The target was a nuclear transport factor 2 family protein from Acidimicrobiia.

Target sequence: MGETIMEHPHVAILRTVVNAFRERDWDTVYQYWTDDLVIHYDGASPVAGSYRGRDEIMTMMNKIDDLTDGTFQVEIHDILGNDEHGIILYHEHAVRNGRRFDWNQIGIYHFRDGKFSEVWLHPTNQAEFDEFMSEPKEAHQ

Starting antibody Fv, numbered sequentially along each chain: VH: QVQLKESGPGLVAPSQSLSITCTVSGFSHFFVSDNWIRQPPGKGLEWLGMIRYSGSTYYNSALKSRLSITKDNSKSQVFLKMNSLQTDDTARYYCARTFHIFDVRVLEDYWGQGTLVTVSA VL: DIQMTQTTSSLSASLGDRVTISCRASHDIDYYLNWYQQKPDGTLKLLIYYSDNLKSGVPSRFSGSGSGTDYSLTISNLEQEDVATYFCQQRVTRPRTFGGGTKLEIK

Backbone model:
Amino acid sequence: MGETIMEHPHVAILRTVVNAFRERDWDTVYQYWTDDLVIHYDGASPVAGSYRGRDEIMTMMNKIDDLTDGTFQVEIHDILGNDEHGIILYHEHAVRNGRRFDWNQIGIYHFRDGKFSEVWLHPTNQAEFDEFMSEPKEAHQ
Amino acid sequence: QVQLKESGPGLVAPSQSLSITCTVSGFSHFFVSDNWIRQPPGKGLEWLGMIRYSGSTYYNSALKSRLSITKDNSKSQVFLKMNSLQTDDTARYYCARTFHIFDVRVLEDYWGQGTLVTVSA
Amino acid sequence: DIQMTQTTSSLSASLGDRVTISCRASHDIDYYLNWYQQKPDGTLKLLIYYSDNLKSGVPSRFSGSGSGTDYSLTISNLEQEDVATYFCQQRVTRPRTFGGGTKLEIK
């Protein structure tokens, strides 16, 4: 910000969690998750569904890593928020079966007492994302 | 800090099996791949295979029939087994852990110091 | 499999020099390219990942560049501790193939 406008506390929390994730600081990441956190991944891909609590959420994230053979990449375009909601605008890509696919994703965050309580993840190119992630892996791996 | 150490037999006779243990400390288990790489004397590096956090394994196809990679998360250990050794399997064997963080600006990769294995009659 | 080629197998340079090490892939690797330093004692460490990202703790005199099939590692203000063999590695597909290495010596 070029003026004296302070960023919203929820934006600051999202930025803190993004940086903690990048540093593999899981203690800090989990500090900002409610015990009953639910993440909803939209669509019909193999990772679509609702994931409740730490174990299910981390399993979903490792499944993304497995499906993309360690090529999954996230760039954060913007972090927005107010008293009710946080929004992260992502640009993401991966390589599967020798083909790169890029997509934008919208993450919508609810907060309870300064922690994430519910999250919705929406690829903006949902049909293409679902198709890309559902392609069978090459036989040779 | 993440540290890896290989422990292997040193000298192995031809046609026998190689077993190397990689002990990993100071680490997180999430978003990791544990890799095995070897380097014959005076030559380059050859990727042998890997095991993911999930337990999924992947092998270099040229060596796949002879390789087995397993792990024991409770002991923080990763194991390499290679069957039917020949003299050209003489190499320094390394384990390496890669952390995949979903950000183009962040990747971490840590190597053990390597252990020399000599295959000699 | 993707072949990684480092055509220069050895380099000799003076302290303070700027050197560039090249790496070429047989297929587009889309920036999934790491650079490793192997010290004479066999110790390996990551220098550069995803083509141009400097690993934390690596001196800023190291930099990476490239795209598609052609990548380079540049070392500016060469220091004695930079005596090593430098390997590129692609990570876009399996096997995670390495280049043949470039040995850097300082006269």

All structures and binding outcomes described here were predicted by computation, and none was measured.

## Step 1: VH D103F

Introducing VH D103F left the predicted affinity essentially unchanged. This CDR-H3 aspartate had formed a salt bridge with target R22, whereas phenylalanine lay against target V18, F21, R22, V74 and I76. The hydrophobic gain may have been offset by losing that bridge and the contacts of VH F31 and I101 with target F21. The starting design remained the current lead.

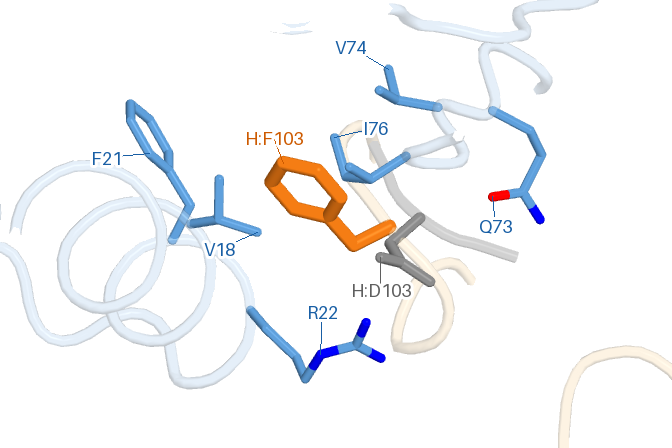
VH D103F near target V18, F21, R22, V74 and I76, with the old side chain gray, the new one orange and target residues blue. Only one of the repeated predictions is pictured each time, with dashes for its possible hydrogen bonds; the text follows the consensus of the predictions, so the two can differ.

## Step 2: VL R96Y

The predicted affinity of the VL R96Y variant fell far behind that of the current lead. In CDR-L3, arginine had formed a salt bridge with target D69 and hydrogen-bonded to its backbone. Tyrosine cannot supply that charge, which probably explains why the variant could not be placed reliably on the target. It was discarded.

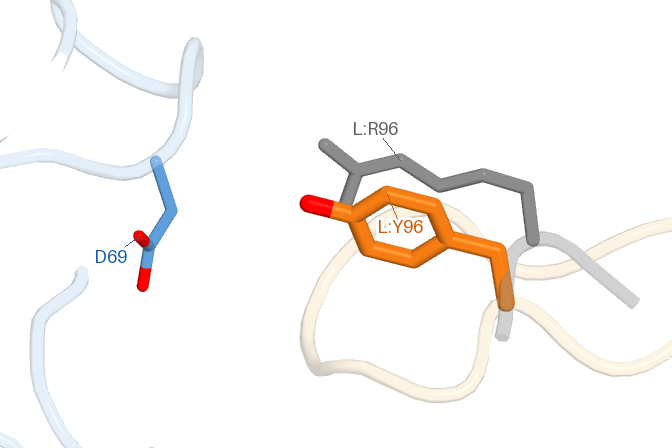
VL R96Y beside target D69.

## Step 3: VH Y53R + VH D103L

Modelled binding under VH Y53R + VH D103L was impaired, and neither mutation was kept. Leucine traded the salt bridge with target R22 for the patch that phenylalanine had reached. In CDR-H2, tyrosine had rested on target N62, but arginine found no stable partner. Either change could have caused the decline.

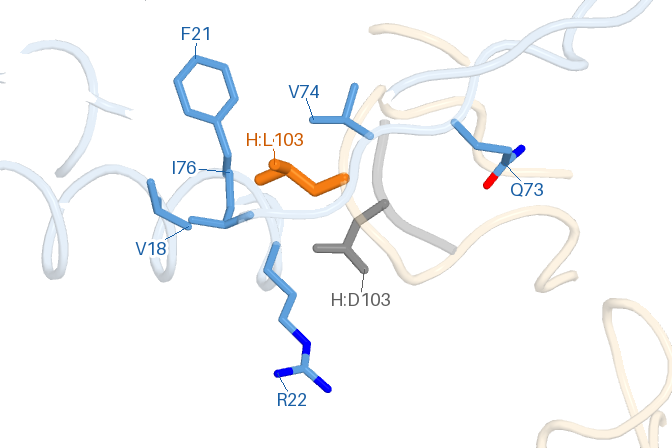
VH D103L among target V18, F21, R22, V74 and I76.

## Step 4: VH V104D + VL Y32F

VH V104D + VL Y32F shifted predicted binding sharply for the worse and was rejected. The CDR-H3 valine had lain against target Q73, while the CDR-L1 tyrosine had hydrogen-bonded to target H93 and the T71 backbone. The pair added a charge and removed a hydroxyl, but with no dependable model of the complex, their effects could not be separated.

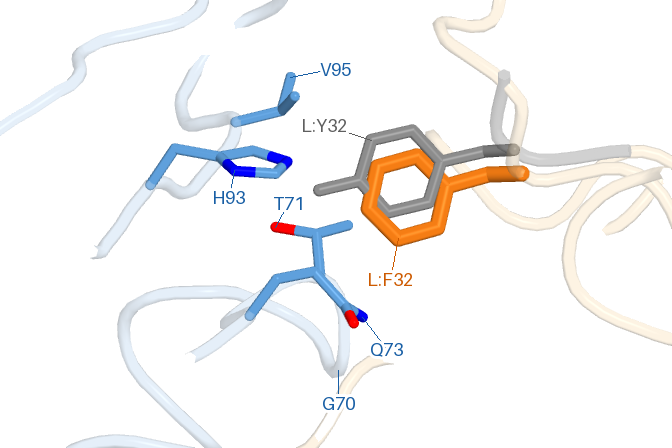
VL Y32F near target T71, Q73, H93 and V95.

## Step 5: VH Y58F

Predicted affinity following VH Y58F was maintained, and the current lead stood. Without its hydroxyl, this CDR-H2 residue lost its hydrogen bond to target K137 and only grazed K137 and Q141. That bond appeared dispensable in this setting.

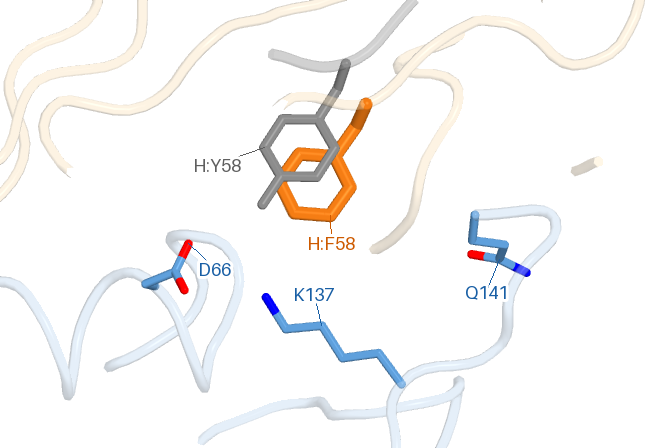
VH Y58F near target D66, K137 and Q141.

## Step 6: VH F99L + VL R94S

VH F99L + VL R94S was predicted to benefit binding and became the current lead. The CDR-L3 arginine had paired with target D69 but also sat close to the like-charged target K137. Serine hydrogen-bonded to D69 through both side chain and backbone, plausibly keeping the partner while removing the repulsion. In CDR-H3, leucine made lighter contact with target R24 than phenylalanine had. Neither mutation was tested alone.

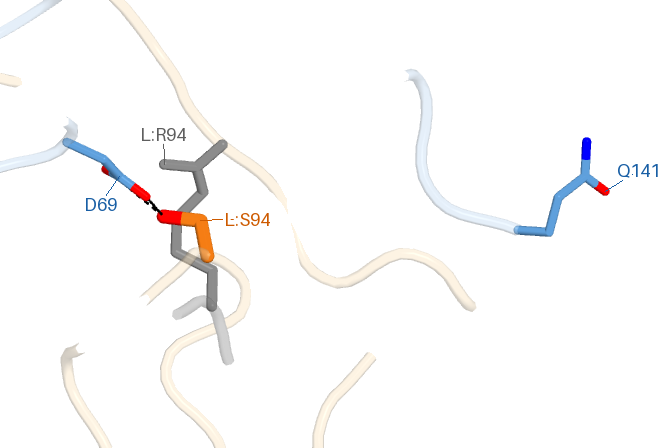
VL R94S near target D69 and Q141.

## Step 7: VH Y58F + VL V92L

Introducing VH Y58F + VL V92L greatly decreased the predicted affinity, and both were dropped. VH Y58 now hydrogen-bonded to the backbone of target D66, which phenylalanine could not do. The CDR-L3 leucine met target V95 as valine had, but VL S94 lost a hydrogen bond to target D69. The hydroxyl may have mattered more than in step 5, or the larger leucine may have disturbed its loop.

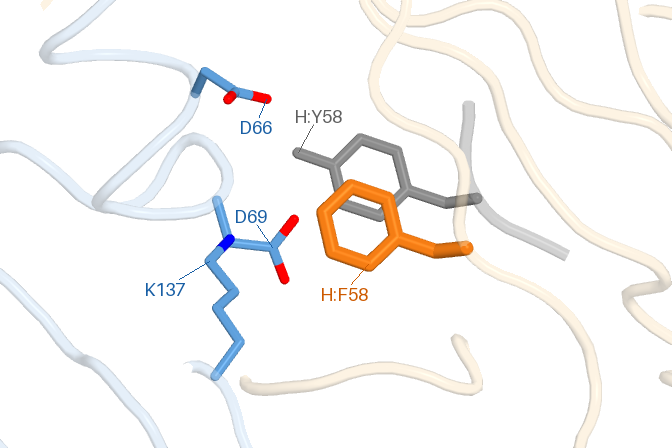
VH Y58F near target D66, D69 and K137.

## Step 8: VH R105M

The VH R105M variant came out far behind the current lead in predicted affinity and was set aside. This CDR-H3 arginine had been close to target R22, so removing its charge might have relieved repulsion, yet no convincing binding mode emerged. The contacts did not explain the loss.

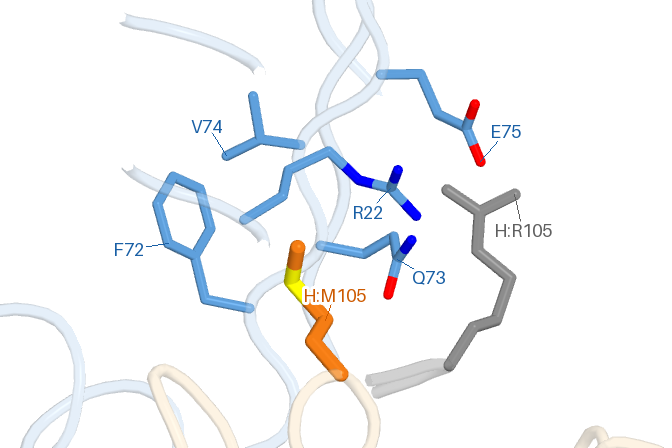
VH R105M, overlaid on the earlier design's pose, near target R22, Q73, V74 and E75.

## Step 9: VH D103E + VL Y50F

Predicted binding under VH D103E + VL Y50F was severely impaired, and the pair was discarded. Glutamate retained the charge that had paired with target R22 but lengthened the side chain, while the CDR-L2 tyrosine had only brushed target H93. The variant's placement was too uncertain to show which conservative change was costly.

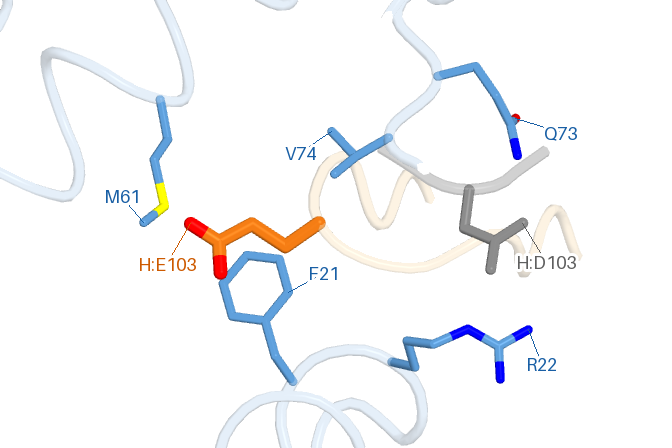
VH D103E, overlaid on the earlier design's pose, near target F21, R22, Q73 and V74.

## Step 10: VH V106N

VH V106N shifted predicted binding favorably and was carried forward. The CDR-H3 valine had leaned on target R22. Asparagine instead hydrogen-bonded to the R22 backbone and preserved the main-chain bond to target R24, suggesting that an amide suited the exposed backbone there. VH R105 also ceased to lie near R22, and VH F30 regained contact with target W26.

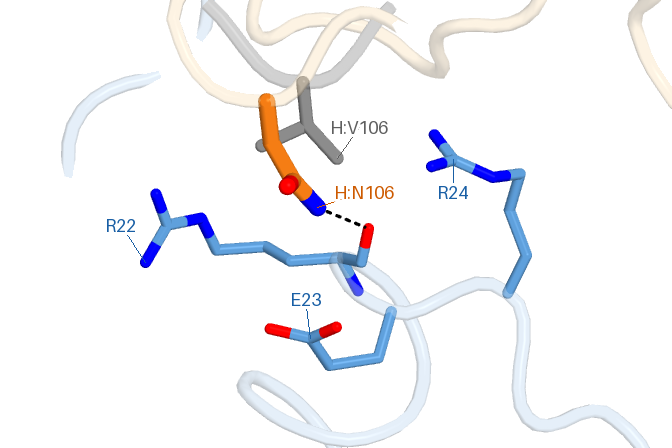
VH V106N beside target R22, E23 and R24.

## Step 11: VH F31L + VH I101T

Predicted affinity increased following VH F31L + VH I101T, which became the current lead. In CDR-H1, phenylalanine had covered target W26, M58, M61 and N62. Leucine contacted F21, M61, N62 and D65, and its backbone hydrogen-bonded to R24 and N62. In CDR-H3, threonine met target R22 and R24, whereas isoleucine had met F21. VH F30 also reached target M61 and N62, so the smaller side chains may together have let the loops settle more closely.

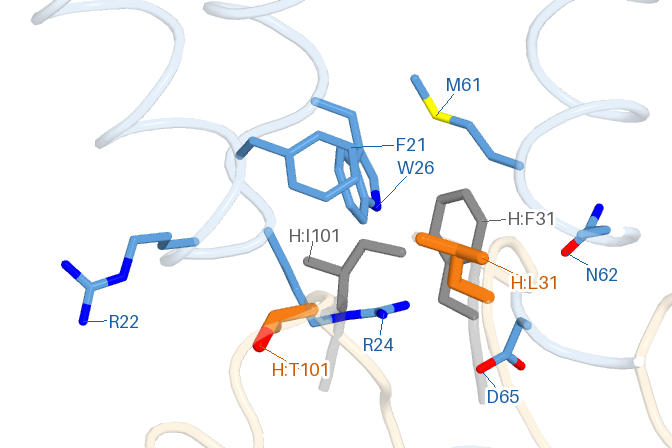
VH F31L + VH I101T near target F21, R22, R24, M61, N62 and D65.

## Step 12: VH D103N + VL Y32S

VH D103N + VL Y32S was strongly detrimental to predicted binding and was rejected. Asparagine still touched target R22 but could not form the salt bridge. Serine was apparently too short to replace tyrosine against target T71 and H93. Since step 1 had tolerated losing the bridge, the missing ring was a plausible cause, though it was not isolated.

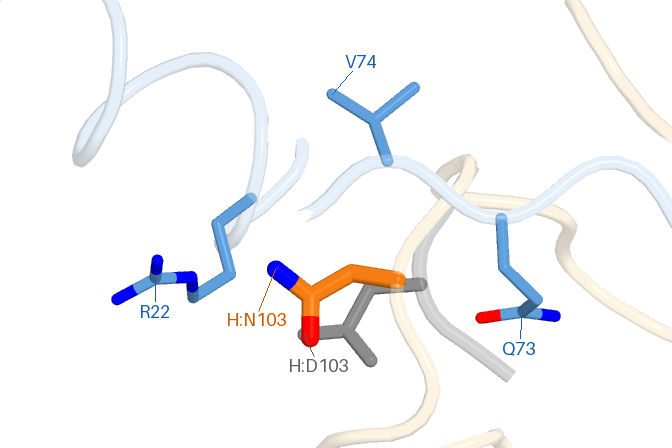
VH D103N near target R22, Q73 and V74.

## Step 13: VH L99N

Introducing VH L99N left the predicted affinity about the same, and leucine was retained. Asparagine kept the contact with target R24 and added a backbone hydrogen bond to it, while VH E108 formed a salt bridge with the same arginine. Lost CDR-H1 contacts with target N62 and D65 may have cancelled these gains.

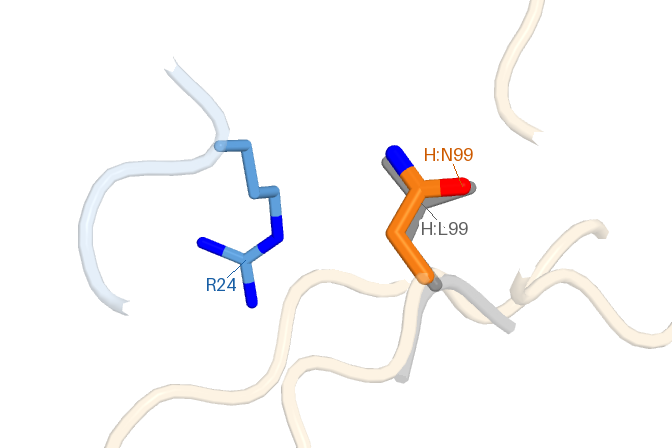
VH L99N beside target R24.

## Step 14: VH N106V + VL Y32F

The VH N106V + VL Y32F variant came out about even with the current lead in predicted affinity and did not replace it. Valine lost the hydrogen bond to the target R22 backbone. Phenylalanine stayed against target T71 but gave up the hydroxyl's bonds. This suggested that the ring mattered more than the hydroxyl, that asparagine's advantage depended on context, and that VH V104D was the likelier problem in step 4.

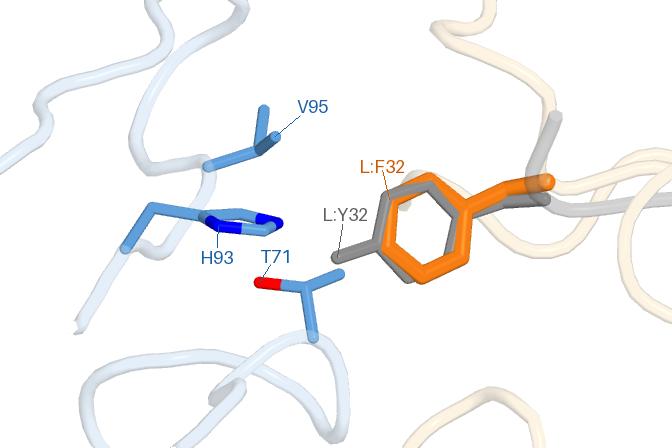
VL Y32F near target T71, H93 and V95.

## Step 15: VH Y53S

Modelled binding under VH Y53S was improved, and this variant became the current lead. Serine scarcely reached target N62, where tyrosine had rested, and VL S94 lost a hydrogen bond to target D69. The contacts did not account for the gain, although a small residue may simply have fitted more easily.

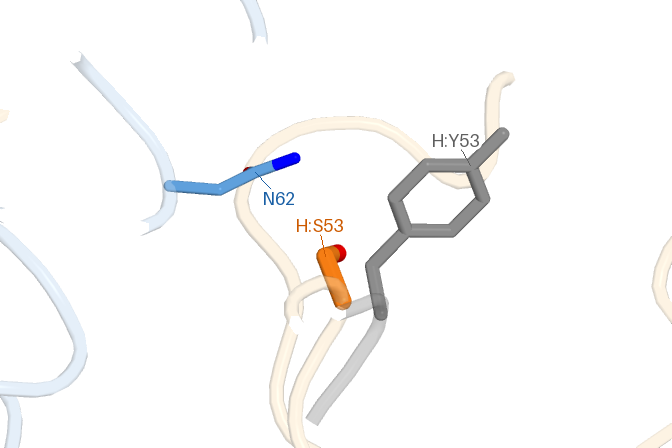
VH Y53S beside target N62.

## Step 16: VH S54N

VH S54N left predicted binding roughly where it was and was not adopted. The longer CDR-H2 side chain hydrogen-bonded to target D66, which serine had hardly reached. However, VH R52 lost its salt bridge with target D65 and its bond to the D69 backbone, perhaps an even exchange.

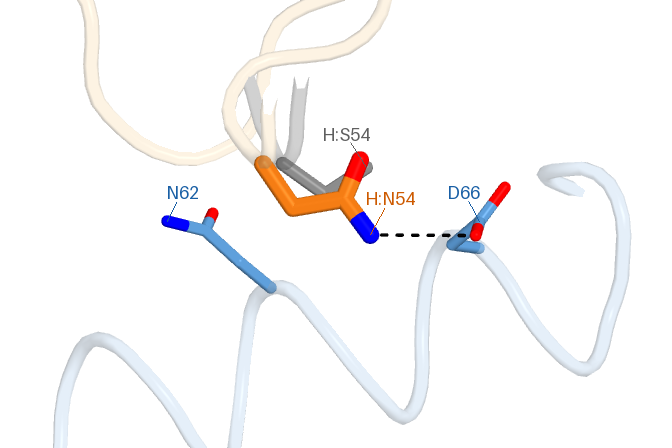
VH S54N near target N62 and D66.

## Step 17: VH F30I

Predicted affinity was maintained following VH F30I, and phenylalanine was kept. Isoleucine preserved the CDR-H1 contact with target W26 and the backbone bond to R24, but no longer reached M58, M61 or N62. Recovered hydrogen bonds from VH S28 to target W26 and from VL S94 to target D69 may have compensated.

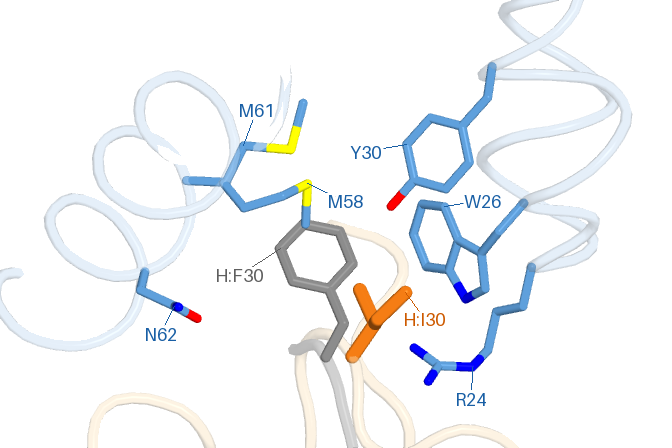
VH F30I near target R24, W26, M58, M61 and N62.

## The final design and the target's preferences

The best design was that of step 15, carrying VH F31L + Y53S + F99L + I101T + V106N and VL R94S. Its interface was confidently modelled, and its predicted binding was far better than at the start.

Final sequence: VH: QVQLKESGPGLVAPSQSLSITCTVSGFSHFLVSDNWIRQPPGKGLEWLGMIRSSGSTYYNSALKSRLSITKDNSKSQVFLKMNSLQTDDTARYYCARTLHTFDVRNLEDYWGQGTLVTVSA VL: DIQMTQTTSSLSASLGDRVTISCRASHDIDYYLNWYQQKPDGTLKLLIYYSDNLKSGVPSRFSGSGSGTDYSLTISNLEQEDVATYFCQQRVTSPRTFGGGTKLEIK

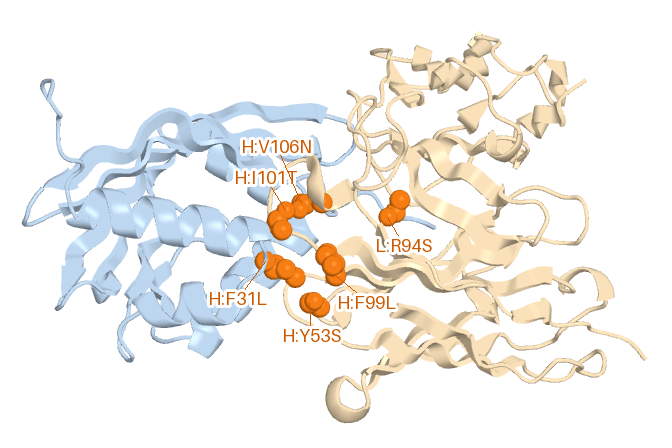
The whole final complex, with the target pale blue, the binder pale orange and the side chains that differ from the start as orange spheres.

The predictions favored hydrophobic side chains at VH 30, 31 and 102 over the target surface formed by F21, W26, M58, M61 and F72, with the VH F102 backbone paired to target V74. The acidic target residues D65, D66 and D69 were met by arginines at VH 52 and VL 96, supported by hydrogen bonds from VH Y58, VH H100 and VL S94. An aromatic ring at VL 32 covered target T71, and VL D30 paired with target R100.

Smaller or neutral polar residues were favored at VH 53 and 106 and, as pairs, at VH 31 with 101 and VH 99 with VL 94. In the final model, VH N106 bonded to the backbone of target G70 and F72, while VH R105 formed a salt bridge with target E23, a possible reason for its importance.

The clearest changes to avoid were VL R96Y and VH R105M, each of which removed an arginine. Acidic VH 104, serine at VL 32 and the conservative pairs of steps 7 and 9 also warranted caution, although they were predicted to impair binding only in combination. Extra contact alone, as at VH 54 and 103, brought no predicted gain when other contacts were lost in exchange.